The target is a GNAT-family acetyltransferase from Halobacteria.

Target sequence: MVETSKSVSDERNNVELDLRPARYDDALAVRSLLDAAVLAVDGVEDRIRAGDVLVATADDRIVGVVVLDSRADLTRIVGIAVRRRRRASGIGTALVEAASQRGTLTAEFNERVRPFYESLGFKIEPADDPDRCRGVLGRT

Starting nanobody, numbered sequentially along the chain: EVQLVESGGGLVQAGGSLRLSCAASGSVSSLNLLGWYRQAPGKQRVVVASIIGKSYAYYSNSVKGRFTISRDNAKNTVYLQMNSLKPEDTAVYYCWLRRNILNQYWGQGTQVTVSS

A model of the two together, with the target as the first chain:
């Protein structure tokens, strides 16, 4: 039961972490993060204009991104990337939780990242490809 | 462990305003989702508003334009400014913190009563 709040506190104490919608002038940083994660995401600027790109910042530097495709009550996670040095700091979780405020989330992902989605409460379903999983997280 | 303590509830006439506060103690990150649910007599607990980070907020349709959620991360406190209150807003309001759907915490609730 002893979860070390110290690891989370140390991250918060050292750096100011925040989350916001991406602005137009974030496009280069967003594309850079997605490219570093080897994610092919089309139309970043249009998605920013639509309010479908959320970024996490550390002292105002973009360190994480989630790209969404929002419809009525259903939102698909198109891609999510967090800087390697910032993984395990809760940034990915925060991006997904922010996205969940829009409604039911879906995502399709490689099975290697399945533990991340399971830890957030996604219900995992088989995909057609054995290397892929599909997850669904109900509205908060 | 997280503890959530609400305050600011009370009796108010329709058209009036109240400001709810919720102080969070324990291990809380500025990136945890914080918010407010309410439960009217005989009904299920439903979301009112939530916020993550400084200002990224969600509002239920029934309160949009009337309620404003805000957060002071230095104090680990979330606020709900409730304006233009209606009798339909009468409920117990619960502060709520979520790390993810499997790790959530609730306050004990504060009563808001809006009279005609």

All structures and binding outcomes described here are computed predictions, not measurements.

## Design 1: I51F

The CDR2 substitution I51F ranks far lower than the starting nanobody, which remains the current lead. I51 only grazes target Q101, and F51 finds no lasting partner. The binder shifts, separating its I52 from target A94 and its Y56 from target L54. The bulky ring may displace neighboring interface residues.

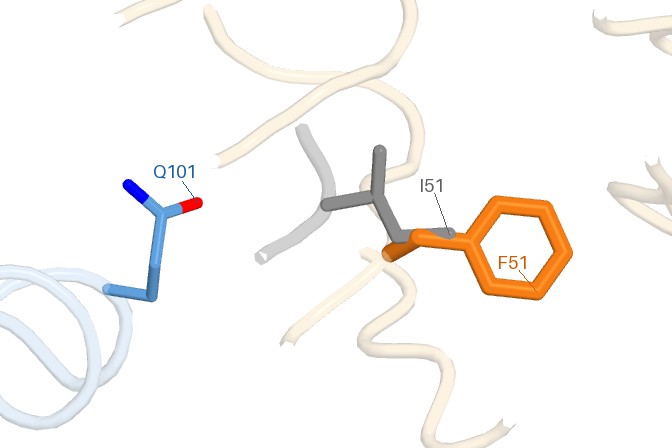
I51F near target Q101, with the old side chain in gray, the new one in orange and target residues in blue. In every panel, a dashed line is a polar contact in that particular model; the text follows the consensus of the predictions, so the two can differ.

## Design 2: S50R

S50R, also in CDR2, ranks about level with the current lead and is not kept. Serine hydrogen-bonds to target Q101, whereas arginine reaches the backbone of target T140, which loses its bond to binder Y37. The new bond may roughly offset those lost.

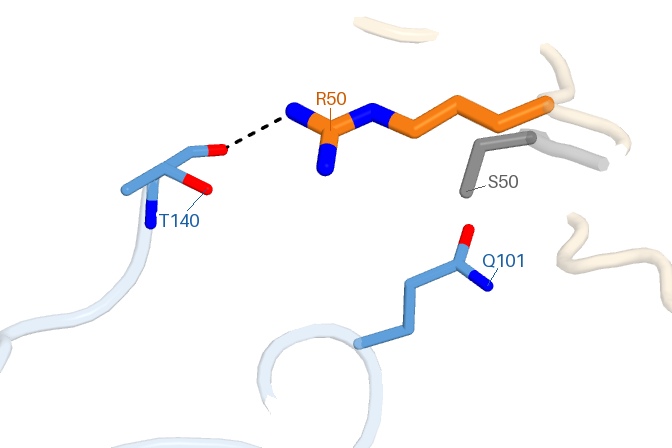
S50R with target Q101 and T140.

## Design 3: L31V

With L31V in CDR1, the design ranks lower. Leucine lies against target L17, D18, I91 and A94, but valine retains only L17 and A94. Binder K54 also loses its salt bridge to target E16. Valine is probably too short to fill this largely hydrophobic patch.

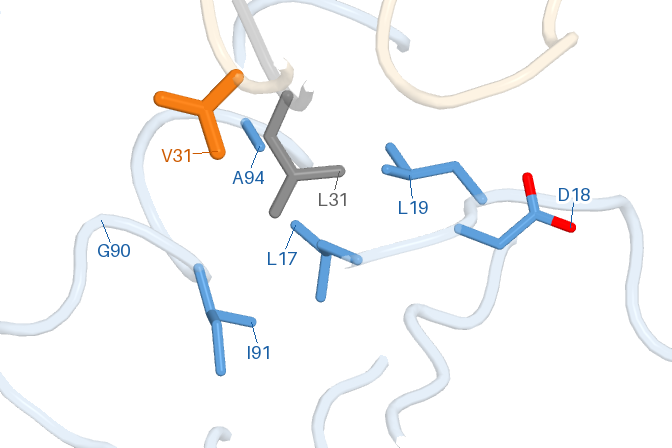
L31V among target L17, D18, I91 and A94.

## Design 4: V28D

The CDR1 substitution V28D ranks lower than the current lead. Neither valine nor aspartate touches the target consistently, so the contacts do not explain the drop.

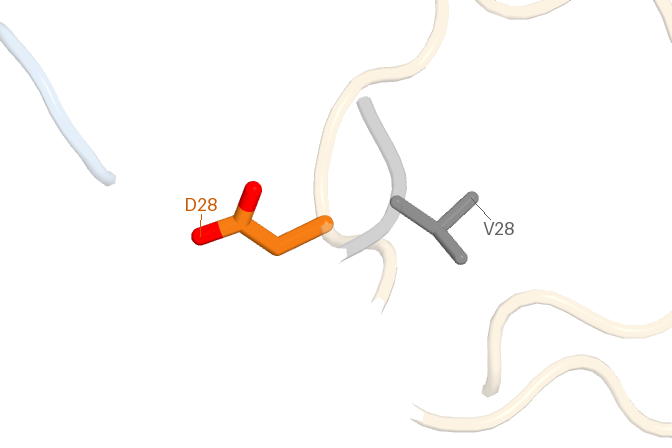
V28D with the old binder overlaid on the new pose, and no target residue near enough to draw.

## Design 5: R98F

In CDR3, R98F ranks far lower. Arginine forms a salt bridge with target E97, while phenylalanine rests against that glutamate without complementing its charge. The binder repositions, bringing its N100 and A-adjacent loop into contact with target S119 but parting its Y56 from target P21 and its Y37 from target T140. The charge pair likely helps hold the original orientation.

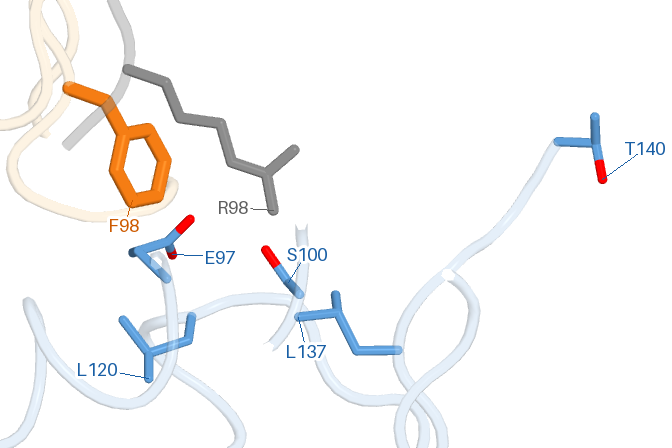
R98F with target E97, S100, L120, L137 and T140.

## Design 6: Y56R

Y56R places the design far lower than the current lead. This CDR2 tyrosine nestles against target L19, P21, L54 and A98 and hydrogen-bonds to target R102. With arginine, no reliable binding arrangement is predicted. A flexible cation is plausibly a poor match for a nonpolar surface bordered by another arginine.

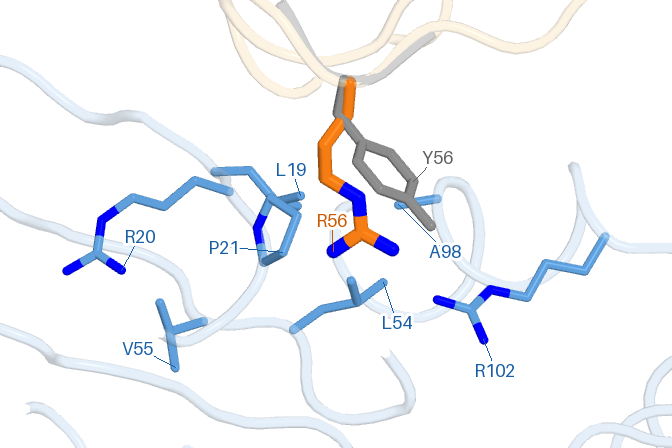
Y56R overlaid on the earlier design's pose, with target L19, P21, L54, A98 and R102.

## Design 7: Y56G

Y56G ranks far lower. Glycine removes both the ring that covers the target's hydrophobic patch and the hydroxyl available for hydrogen bonding, and the complex again cannot be modeled with confidence. Since glycine adds no charge, loss of the tyrosine itself is the simplest explanation for both results at this position.

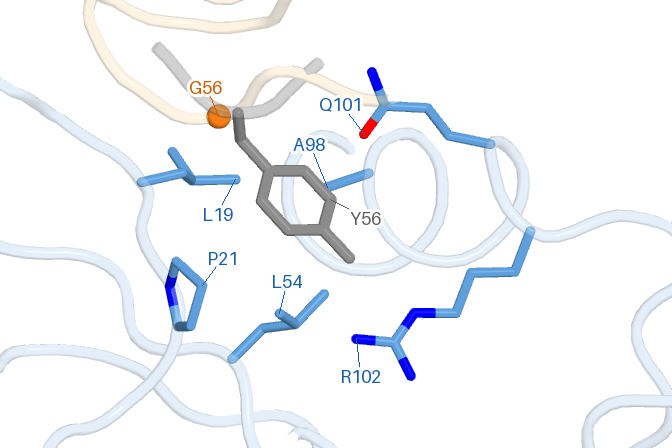
Y56G with target L19, P21, L54, A98 and R102.

## Design 8: S29R

The ranking is essentially unchanged by S29R in CDR1, and the substitution is not carried forward. Serine merely brushes target V8, whereas arginine lies against target E11 and hydrogen-bonds to the backbone of target S89. Binder S55 gains a bond to target D18, but binder S30 and Y37 lose theirs to the target backbone. The gains and losses appear to cancel.

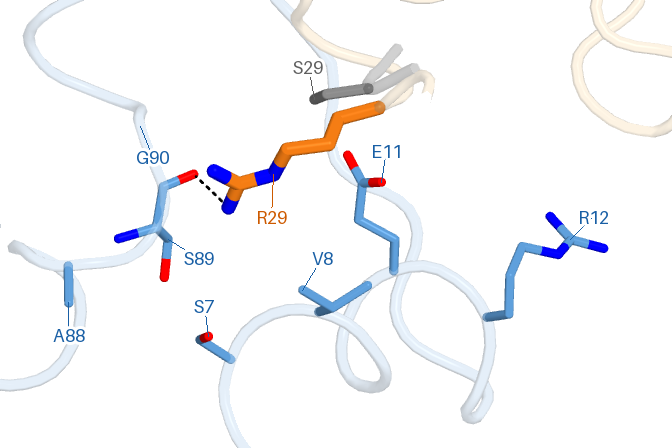
S29R near target V8, E11 and S89.

## Design 9: S50Q

The design carrying S50Q ranks lower. Glutamine preserves the hydrogen bond to target Q101 and adds packing against it, while binder I52 moves from target A94 to E97. Size alone is an unlikely cause, since arginine is tolerated here. The cost may instead come from giving I52 a charged neighbor in place of a nonpolar one.

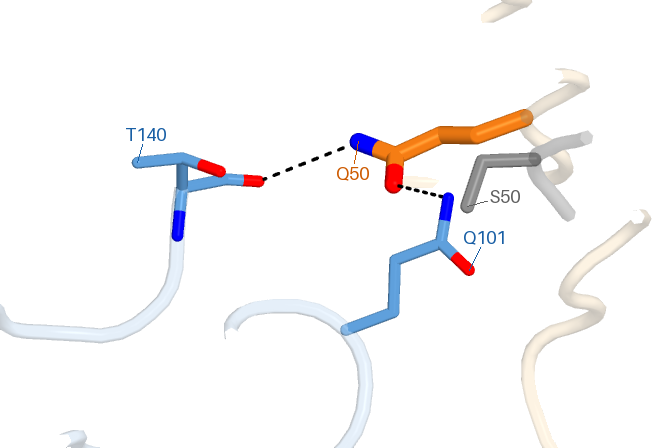
S50Q with target Q101 and T140.

## Design 10: V28E

V28E ranks lower, leaving the starting nanobody as the current lead. Like valine, glutamate makes no persistent contact with the target. The matching result for aspartate suggests that acidic side chains suit this position poorly, although the contacts offer no mechanism.

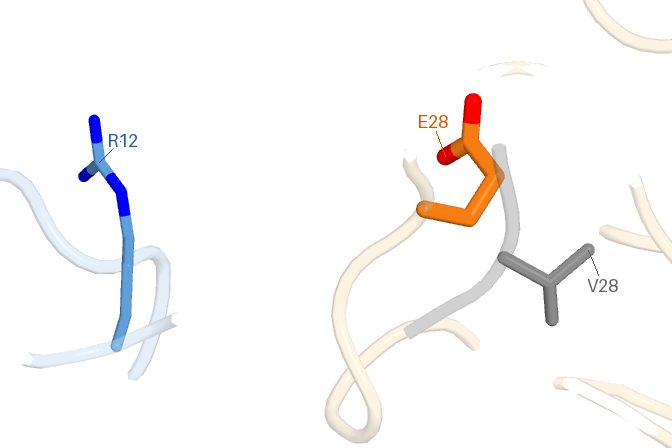
V28E near target R12.

## Design 11: K54R

K54R in CDR2 ranks higher and becomes the current lead. Arginine keeps lysine's salt bridge to target E16, along with the backbone hydrogen bond and packing at target D18. The only contact change is the loss of binder Y37's bond to target T140, which does not explain the gain. The broader guanidinium group may simply pair better with this acidic stretch.

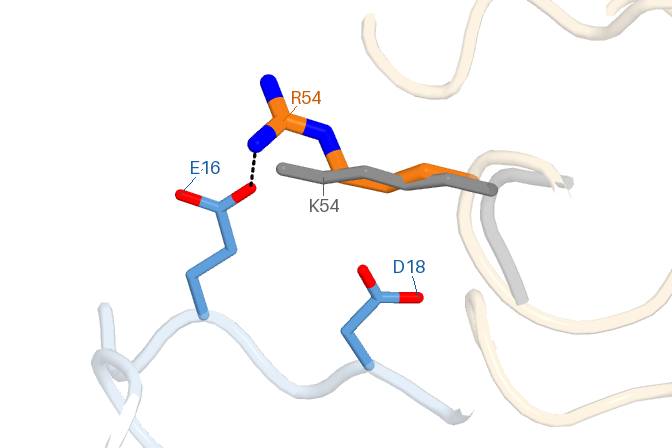
K54R with target E16 and D18.

## Design 12: L31K

Added to the K54R design, L31K ranks lower. Leucine touches target L17, D18 and A94 in the current lead; lysine keeps L17 but otherwise turns to target S89 and G90. Binder I52 loses target L19 and binder R54 loses its backbone bond to target D18, although binder N73 gains a bond to target E16. Together with L31V, this suggests that the site needs both reach and nonpolar character.

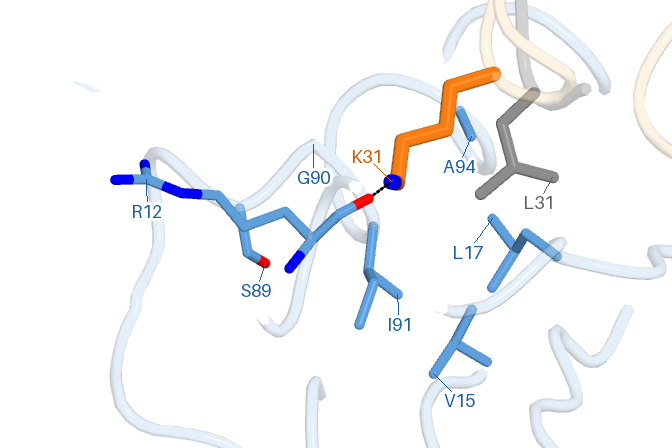
L31K among target L17, S89, G90 and A94.

## Design 13: S30I

A higher ranking follows S30I in CDR1, which joins K54R in the current lead. Serine's hydrogen bond to the backbone of target L17 gives way to isoleucine packing against the same residue. Binder L31 loses contact with target D18, as does binder Y56 with target L19. Burying nonpolar surface may be worth more here than a hydrogen bond that competes with water.

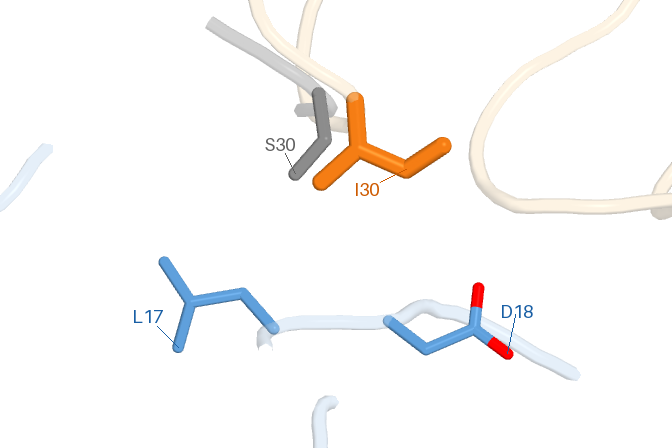
S30I with target L17 and D18.

## Design 14: L34M

L34M in CDR1 ranks on a par with the current lead and is not retained. Neither side chain engages the target steadily, consistent with a conservative exchange away from the interface. Binder Y37 regains its bond to the backbone of target T140 without evident benefit.

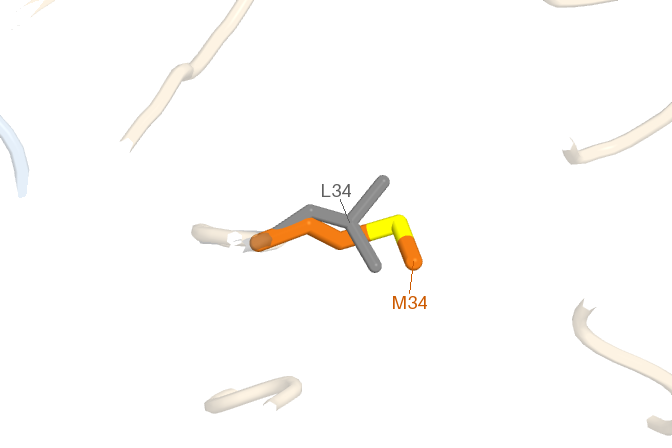
L34M, with no target residue close enough to show.

## Design 15: I101A

The CDR3 substitution I101A ranks higher than the current lead and is kept. Isoleucine presses against target L137, whereas alanine only skims target E97, L120, G121 and L137. Elsewhere, binder W96 now meets target T140, binder N100 meets target L120, and binder Y37 bonds to the T140 backbone. The smaller side chain may let the surrounding loop settle closer to the target.

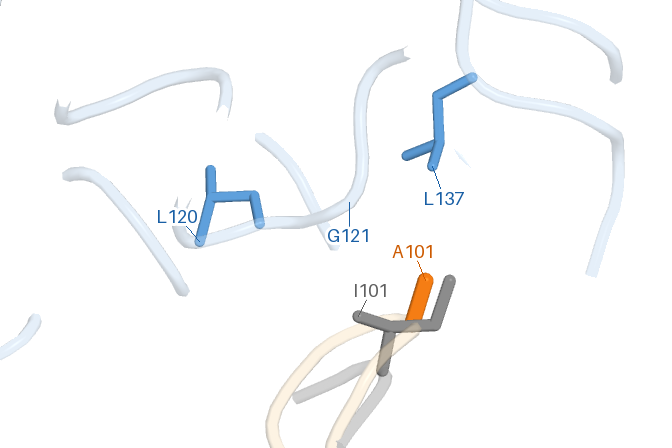
I101A with target L120, G121 and L137.

## Final design and target preferences

The best design combines S30I, K54R and I101A. It ranks far higher than the starting nanobody, and its interface is predicted with confidence.

Final sequence: EVQLVESGGGLVQAGGSLRLSCAASGSVSILNLLGWYRQAPGKQRVVVASIIGRSYAYYSNSVKGRFTISRDNAKNTVYLQMNSLKPEDTAVYYCWLRRNALNQYWGQGTQVTVSS

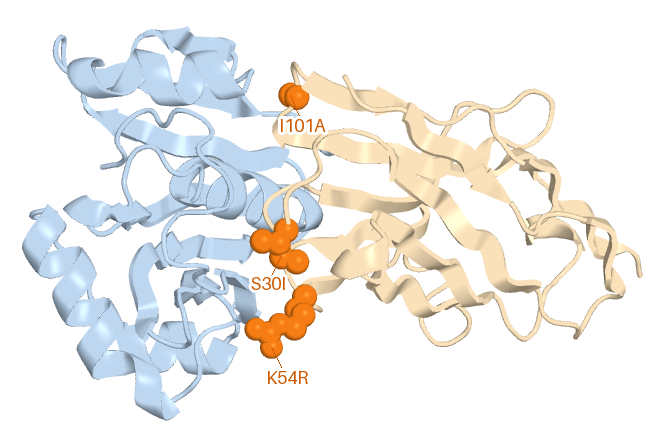
The final complex, with the target in pale blue, the binder in pale orange and the side chains changed by S30I, K54R and I101A as orange spheres.

The predictions favor a binder that covers the target's hydrophobic surface with well-fitted side chains. Binder Y56 supplies an aromatic ring against target P21, L54 and A98, plus a hydrogen bond to target R102. Beside it, the aliphatic binder residues I30, L31 and I52 together cover target L17, L19, I91, A94 and A98.

Around this patch, the predictions favor arginine facing acidic residues. Binder R98 forms a salt bridge with target E97, and binder R54 holds target D18, although its salt bridge to target E16 is not seen in the final model. Serine suffices at binder position 50 to bond with target Q101, which binder L33 and Y58 also flank. A small side chain is preferred at binder position 101, apparently making room for other CDR3 contacts.

Predicted binding suffers when the binder loses Y56 or R98, shortens or charges L31, or carries phenylalanine at 51, glutamine at 50 or an acidic residue at 28. New contacts alone are no assurance of improvement: arginine at binder position 29 or 50 gains some while losing others, with no predicted advantage.